# Fitting a minibinder to a Sphingomonadaceae DUF1851 protein

A tryptophan in a surface loop is the landmark of this site on a DUF1851 domain-containing protein from Sphingomonadaceae. Nearby lie a largely nonpolar helical face and, at the end of the chain, a strand of alternating hydrophobic residues and lysines. The structures and binding changes described here are a computational model's predictions, not experimental observations.

Target sequence: MTVTLVEAVRDGWGWQGIDPEAVLAVSPFGHLIVCDQAGAFWYLDPELRSLERIASDEAGLFAYMNDPEVREVWLAEALVERARAAIGPPGEGRCYSLSIPALLRGDYASNDFWHPPVNELIGAMGDIERQTRDLPDGSVVKLKVKD

Starting minibinder, 71 residues: MVYVKINKNGVEIELPAGSIDEKEFKKILEEILKKVKFKSKEDVISFLYLLLQALWKKGLSIKIKIEKIEN

Structure prediction before any mutation:
């Protein structure tokens, strides 16, 4: 069964202390604004595998989202235009993602994109962060792929 | 379940029978390994993203368990 986006946040990112109530917004590249059960607001970036508590109330959220740098990252207008031109808009429940991680490639210049399901992306990237956060560089690991 | 083992000498993968065609999976891995050098933690993460992407495109909803091998 397909999990909801709130469930994906809980399953993949709950280890960081978020108890999600609702996902308020999804950016074109799958960034999330999440409201937790205590009424606080969080910014979730699946590419950077980061989760940040950005506000304790709606006024704080409004101020955060009006920061020009935050808006630029959220909207990603130039990257969105390239992705839409290359592969068309995502279907419902999907977002854009670079096929080759920008961190691996060293830039955002690739026109190779795809449309992951947002819930799968969010869940997986949180789980990857949980499992890799304490790995030293050069660690030897064994991966088990389930299901 | 697919088991993937990454170490300083390369990548070892345990693929349960029936999850995905072995030849197809090996082709996927060969393409990814051209792009990743495994010099840092970020290389492991990039490998995982590329692997998950390739399997998702095949319609496989998978989870990965990482086991640190002592050394």
């Amino acid at each position: 069964m397909t999990v909801t986006l709130v469930e994906a946040v809980r399953d993949g990112w709950g280890w960081q202390g978020i108890d999600p109530e609702a996902v308020l917004a999804v950016s074109p590249f799958g960034h999330l604004i999440v409201c937790d059960q205590a009424g606080a607001f969080w910014y979730l970036d699946p590419e950077l595998r980061s989760l940040e508590r950005i506000a304790s109330d709606e006024a704080g959220l409004f101020a955060y989202m009006n920061d020009p740098e935050v808006r630029e990252v959220w909207l990603a207008e130039a990257l969105v235009e390239r992705a839409r031109a290359a592969i068309g808009p995502p279907g419902e429940g999907r977002c854009y993602s670079l096929s080759i991680p920008a961190l691996l490639r060293g830039d955002y210049a690739s026109n190779d994109f795809w449309h992951p399901p947002v819930n799968e992306l969010i869940g997986a990237m949180g789980d990857i962060e949980r499992q890799t956060r304490d790995l030293p560089d050069g660690s030897v690991v064994k991966l088990k792929v389930k299901d | 379940m697919v088991y993937v083992k990454i170490n300083k000498n390369g990548v070892e993968i345990e693929l349960p029978a029936g999850s995905i065609d072995e030849k197809e999976f090996k082709k996927i891995l060969e393409e990814i390994l051209k792009k990743v050098k495994f010099k840092s933690k970020e290389d492991v993460i990039s490998f995982l993203y590329l692997l998950l992407q390739a399997l998702w495109k095949k319609g496989l909803s998978i989870k990965i368990k990482i086991e640190k091998i002592e050394n």

The binder lays its second helix against the target's tryptophan, W114, and the surrounding loops and helices, while its third strand pairs with the target's terminal strand. Each mutant is a single substitution in the current lead, initially this starting design.

## S61->V

Relative to the current lead, S61->V makes the predicted interaction neither stronger nor weaker. The serine, in the binder's third strand, hydrogen-bonds to target E120. Valine has no hydroxyl and simply rests against the glutamate, so that bond appears dispensable.

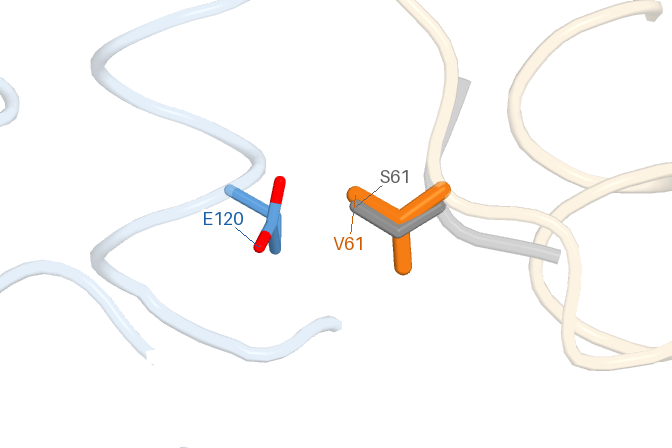
S61->V beside target E120, with the old side chain gray, the new one orange and target residues blue. Each close-up shows one of several predicted models, with close polar atoms joined by dashes; the text follows the consensus of the predictions, so the two can differ.

## L48->H

On this prediction, L48->H would weaken binding. The leucine projects from the binder's second helix onto target I128 and L143. Histidine reaches the same residues, but probably pays for placing a polar ring between aliphatic side chains that offer it no hydrogen bond.

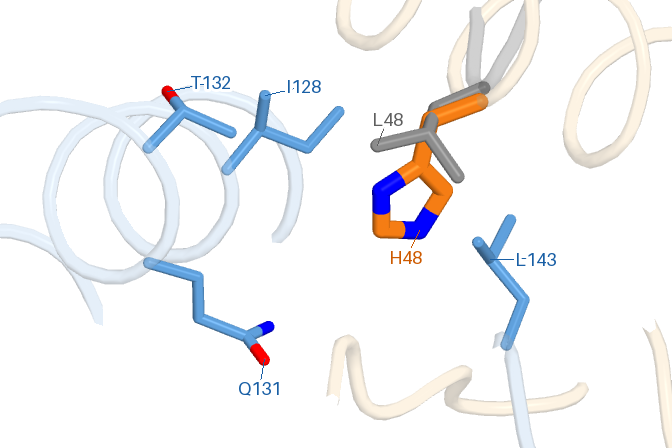
L48->H among target I128, Q131, T132 and L143.

## Q53->E

Next to the current lead, the Q53->E mutant is predicted to bind far worse. This glutamine in the second helix lies against target W114 and hydrogen-bonds to both the side chain and backbone of target S99. Glutamate loses those bonds, finding the backbone of target I100 instead, and binder Y49 loses its bond to the backbone of target L98 and its contact with P101. A carboxylate cannot donate hydrogen bonds as the amide does, and partly burying its charge probably adds to the cost.

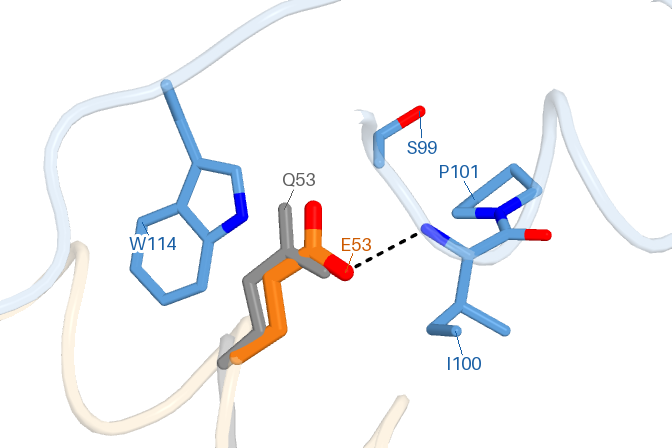
Q53->E with target S99, I100, P101 and W114.

## W56->F

With W56->F, the target is expected to be held about equally tightly. The binder's tryptophan, further along the second helix, covers target W114, E120 and A124. Phenylalanine keeps W114 and E120 and adds P117, while binder L52 takes over at A124, plausibly making up for the smaller ring.

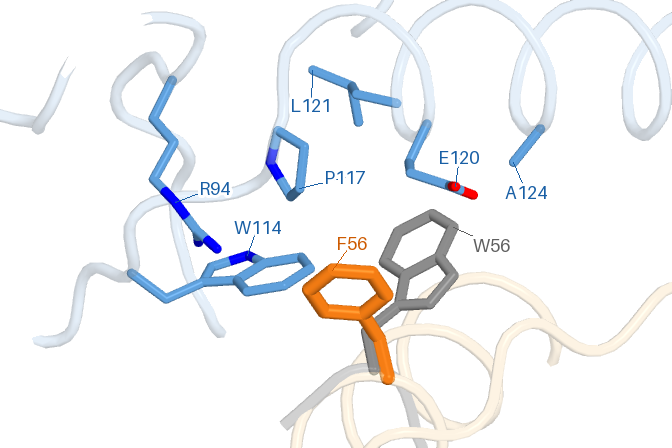
W56->F near target W114, P117, E120, L121 and A124.

## Q53->L

If Q53->L is built into the binder, the target should find it a looser partner, according to the model. Leucine still touches target S99 and W114 but cannot hydrogen-bond to the serine, and binder K35 and L50 lose contact with target I100. Since an uncharged replacement also suffers, the glutamine's amide itself seems to matter, perhaps by positioning this target loop.

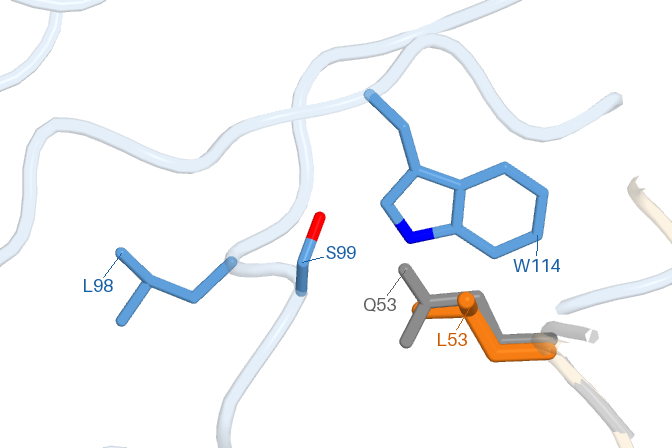
Q53->L beside target L98, S99 and W114.

## P16->L

In the P16->L mutant, the modelled interaction is favoured. The proline, in the binder's second strand, makes no steady contact with the target and lacks the backbone NH needed for regular strand pairing. Leucine forms a main-chain hydrogen bond with target V145, and binder S19 gains bonds to target D147, although binder I64 loses touch with target L143. The benefit probably comes from freeing the backbone more than from the leucine side chain. This mutant becomes the current lead.

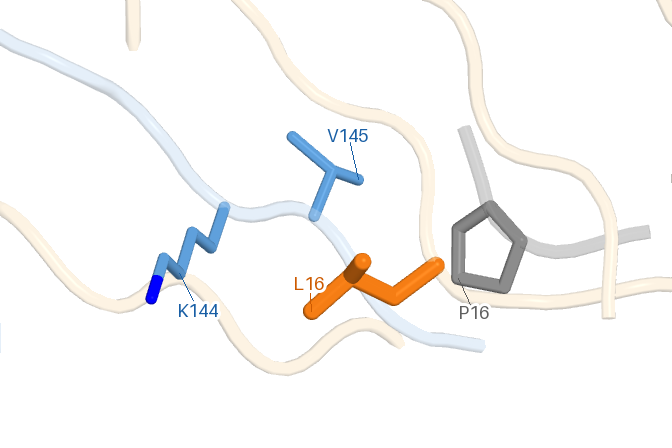
P16->L near target K144 and V145, with the old binder laid onto the new pose.

## K68->E

Compared with the new lead, K68->E makes the predicted interaction weaker. The lysine, in the third strand, only grazes target L135, P136, S139 and V140, and glutamate makes no steady contact. Elsewhere, binder E12 loses its backbone pairing with target V141 and L143, and binder E14 its contact with K142. An added negative charge near target D137 might be unwelcome, but the local contacts do not explain these losses.

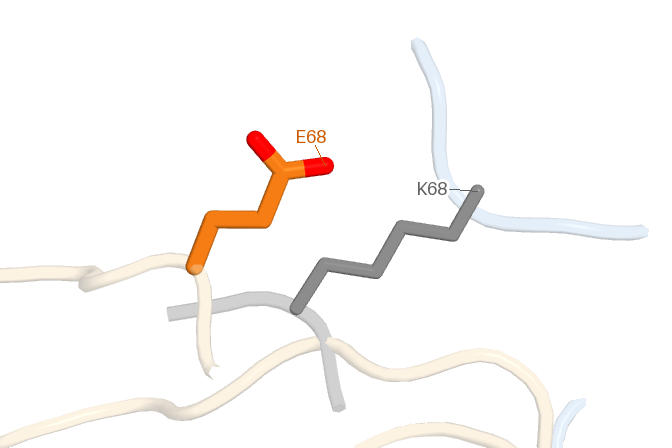
K68->E, with the old binder laid onto the new pose and no target residue close enough to be drawn.

## W56->N

The prediction is that W56->N would leave binding about the same. Asparagine gives up the tryptophan's contacts with target L121 and A124, but stays against W114, touches P117 and hydrogen-bonds to E120. Binder L52 again fills in at A124. This position evidently does not need an aromatic ring.

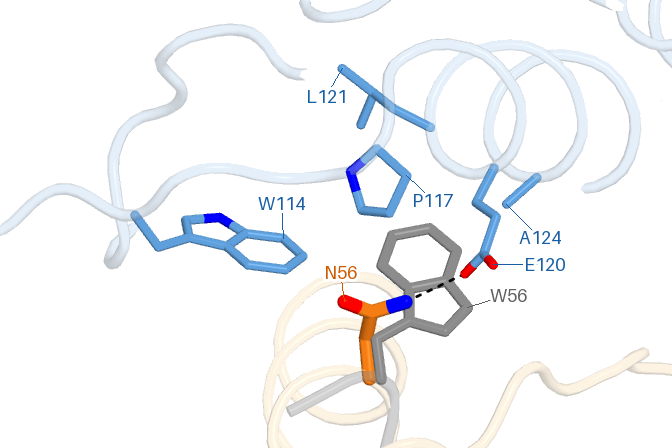
W56->N with target W114, P117, E120, L121 and A124.

## L52->W

Beside the current lead, the L52->W mutant binds about equally well in the model. The leucine, in the second helix, only brushes target A124 and I128, whereas tryptophan spreads over W114, E120, L121 and A124. However, binder W56 loses L121 and A124 while gaining P117, and binder Y49 no longer rests against W114. The new ring seems mostly to take surface its neighbours already covered.

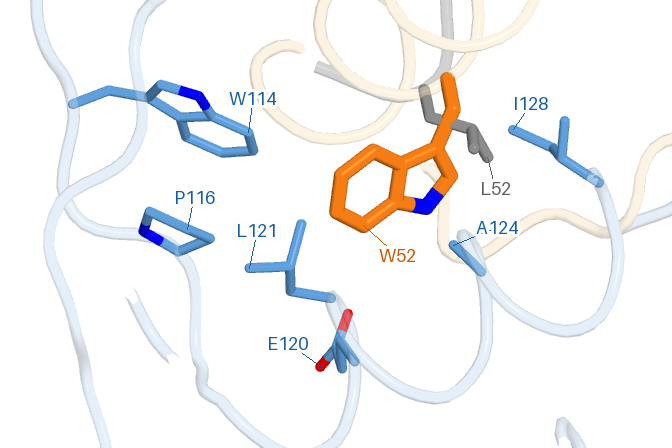
L52->W among target W114, P116, E120, L121, A124 and I128.

## S46->Y

Should S46->Y be adopted, the target is predicted to be held more weakly. The serine sits in the second helix against target L104. Tyrosine also reaches target I100 and P101, but binder L50 loses its own contact with P101. The ring probably crowds a spot where a small residue lets the helix lie close.

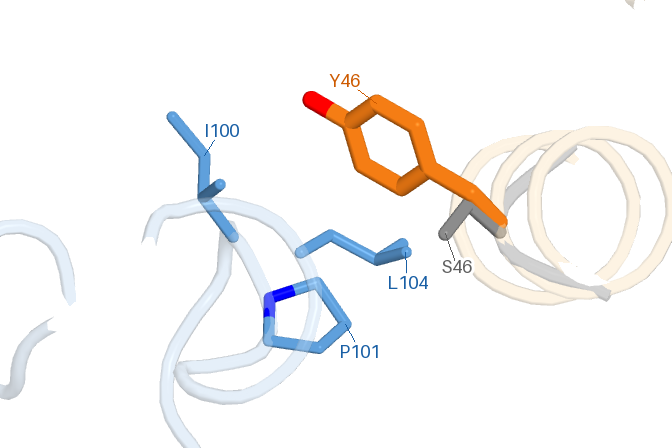
S46->Y against target I100, P101 and L104.

## G10->P

With G10->P built in, the modelled binder is an essentially unchanged partner. This glycine, in the loop before the second strand, makes a backbone hydrogen bond with target V141. Proline keeps it, presumably through its carbonyl, and adds contact with target V140 to no evident benefit.

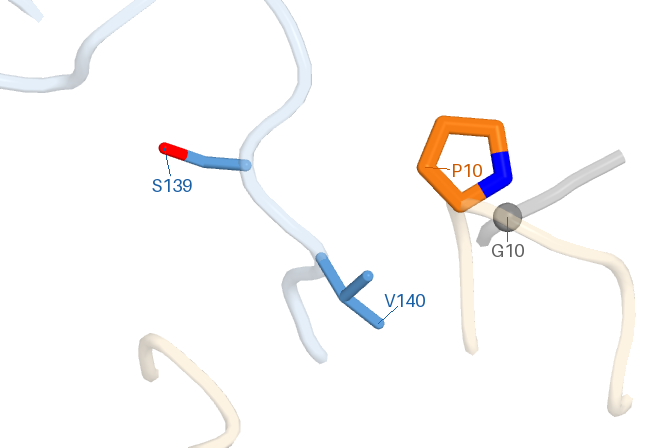
G10->P beside target S139 and V140.

## K65->H

Under K65->H, the computed interaction is largely unaffected. This third-strand position pairs with target K144 through the main chain, which histidine does just as lysine did. The ring also leans on K144 while binder E67 ceases to, so one side-chain contact appears to replace another.

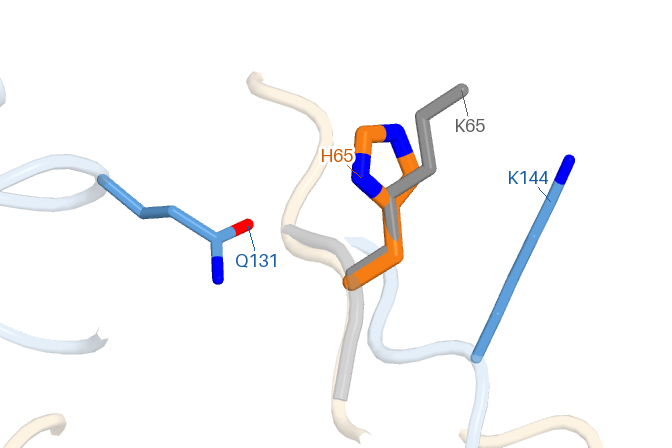
K65->H with target Q131 and K144.

## I13->M

Relative to the current lead, I13->M neither strengthens nor weakens the predicted interaction. Both side chains reach from the binder's second strand to target L143. Either a branched or a flexible hydrophobic residue seems adequate to cover that leucine.

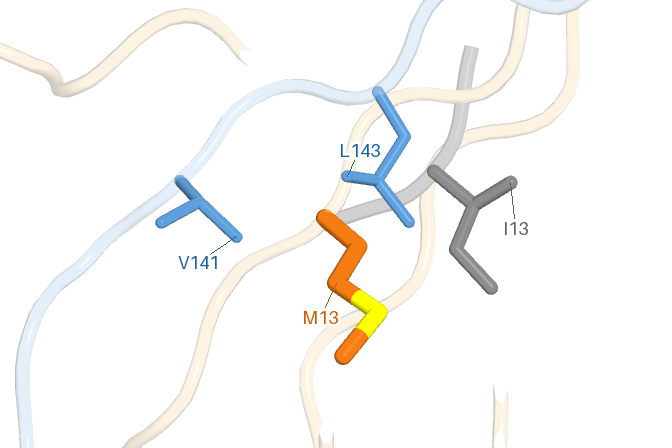
I13->M near target V141 and L143, with the old binder laid onto the new pose.

## S19->R

On this prediction, S19->R would make little difference to binding. The serine, in the loop after the second strand, hydrogen-bonds to target D147 through both its backbone and its hydroxyl. Arginine keeps the backbone bond and substitutes a salt bridge. Ion pairs at an exposed chain end compete with water, which may be why nothing is gained.

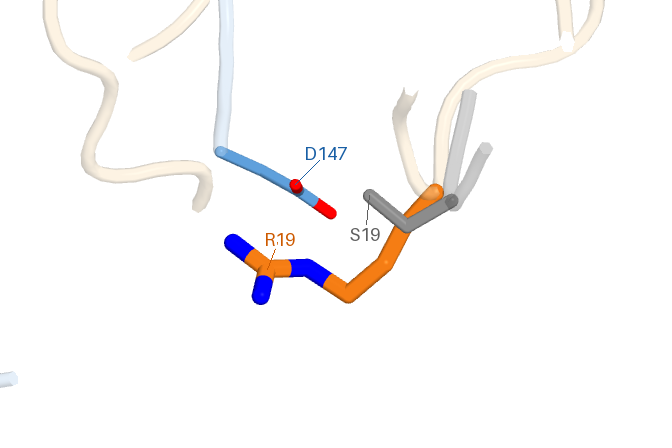
S19->R beside target D147.

## S19->P

Next to the current lead, the S19->P mutant is expected to bind worse. Proline has neither a backbone NH nor a polar side chain, and makes only glancing contact with target D147. Binder E12 also loses its pairing with target L143. Serine and arginine both bond to D147 through the backbone, so losing that anchor, or stiffening the loop, is the likely cost.

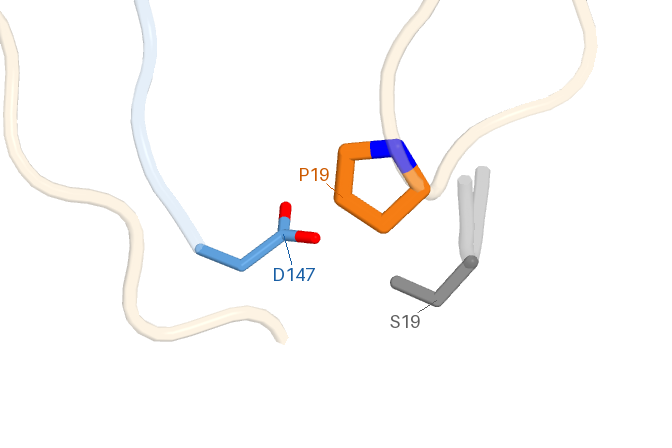
S19->P beside target D147.

## S61->K

With S61->K, the target is predicted to be held about as tightly as before. In the current lead the serine only skims target E120, K146 and D147. Lysine forms a salt bridge with E120, yet fares like valine did, suggesting that this position contributes little whatever its chemistry.

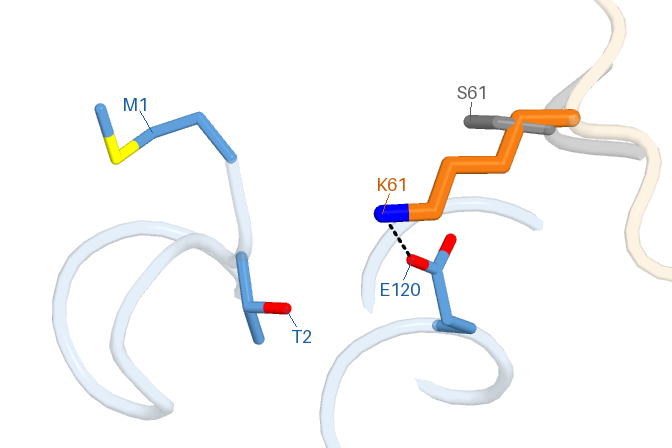
S61->K with target M1, T2 and E120.

## I64->F

If I64->F is introduced, the model leaves the binder an equally good partner. This third-strand residue keeps its backbone hydrogen bond to target Q131, and the ring now reaches target L143. Binder I66 loses L143, however, and binder K41 loses its bond to the backbone of target T132, while binder V44 gains target L135. The contacts seem to be reshuffled without net profit.

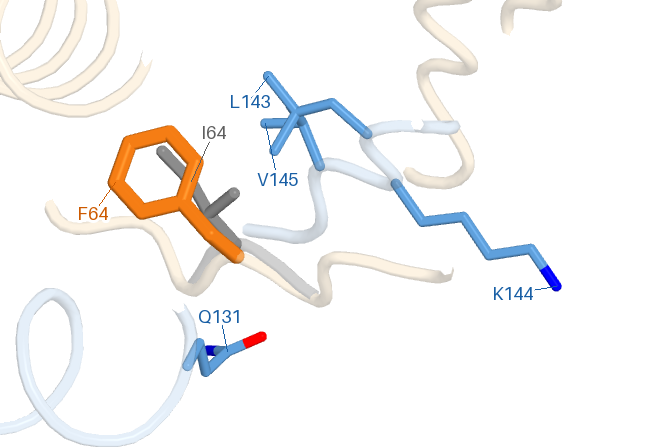
I64->F near target Q131, L143, K144 and V145.

## I20->V

In the I20->V mutant, the predicted interaction is about the same. Either residue in this binder loop has only marginal contact with target D147, so trimming a methyl group removes little. Elsewhere, binder I62 gains contact with target K146 and binder W56 loses target L121.

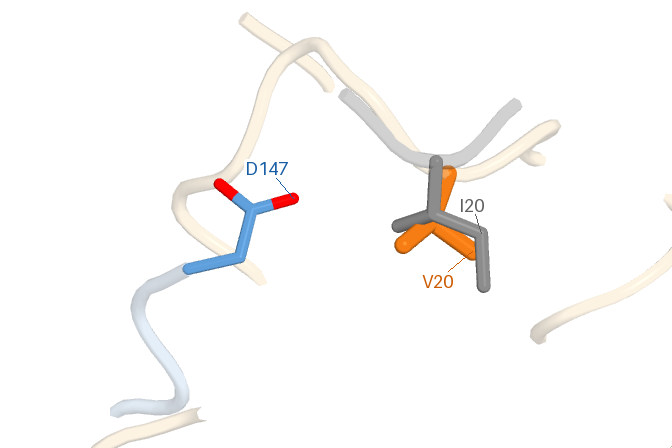
I20->V near target D147.

## A17->M

Relative to the current lead, A17->M makes the predicted interaction much stronger. The alanine, at the end of the second strand, scarcely reaches target V145 and D147, whereas methionine lies along K146 and D147. Binder L16 gains a backbone hydrogen bond with D147 and binder I62 meets K146, though binder I66 loses target V141. The long side chain probably covers the aliphatic stem of K146 and steadies the target's chain end, letting the strand pairing extend. This mutant becomes the current lead.

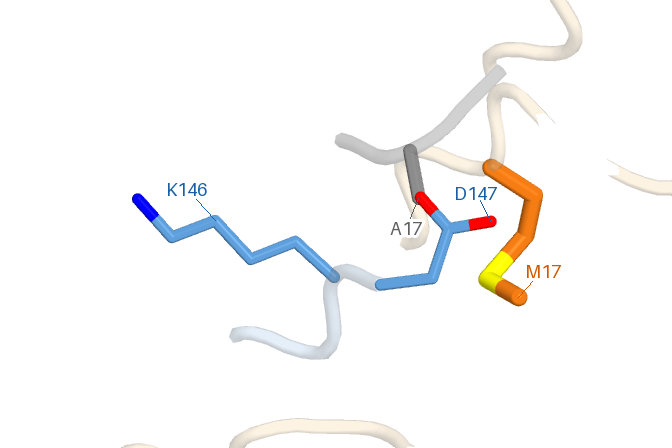
A17->M against target K146 and D147, with the old binder laid onto the new pose.

## The resulting design

The best design carries P16->L and A17->M and is predicted to bind far better than the start, with a confidently modelled interface.

Its sequence: MVYVKINKNGVEIELLMGSIDEKEFKKILEEILKKVKFKSKEDVISFLYLLLQALWKKGLSIKIKIEKIEN

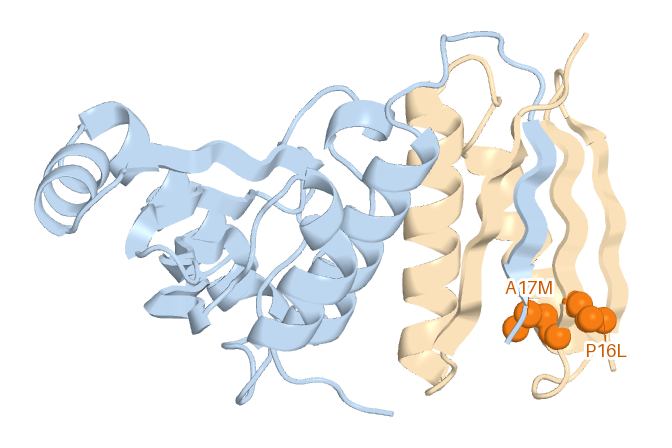
The whole final complex, with the target pale blue, the binder pale orange and the side chains that differ from the start as orange spheres.

## What this target wants from a binder

The predictions favour backbone pairing along both edges of the target's terminal strand, between V140 and D147, using the binder's second and third strands. They reward a free backbone NH at binder position 16, as leucine provides, and a long nonpolar side chain such as methionine at 17. Position 19 suits serine or arginine, whose backbone can bond to target D147. Proline is disfavoured at 16 and 19, though tolerated at 10.

On the binder's second helix, the model prefers glutamine at 53 for target S99, a hydrophobic leucine at 48 for target I128, and a small residue at 46 against target L104. Binder Y49, which hydrogen-bonds to target S97, L98 and W114, also looks central, although it was never substituted. The changes to avoid are glutamate or leucine at 53, histidine at 48, tyrosine at 46 and, in the third strand, glutamate at 68. Binder positions 56 and 61 accept varied chemistry, and neither extra bulk at 52 or 64 nor new salt bridges from 19 or 61 improve predicted binding.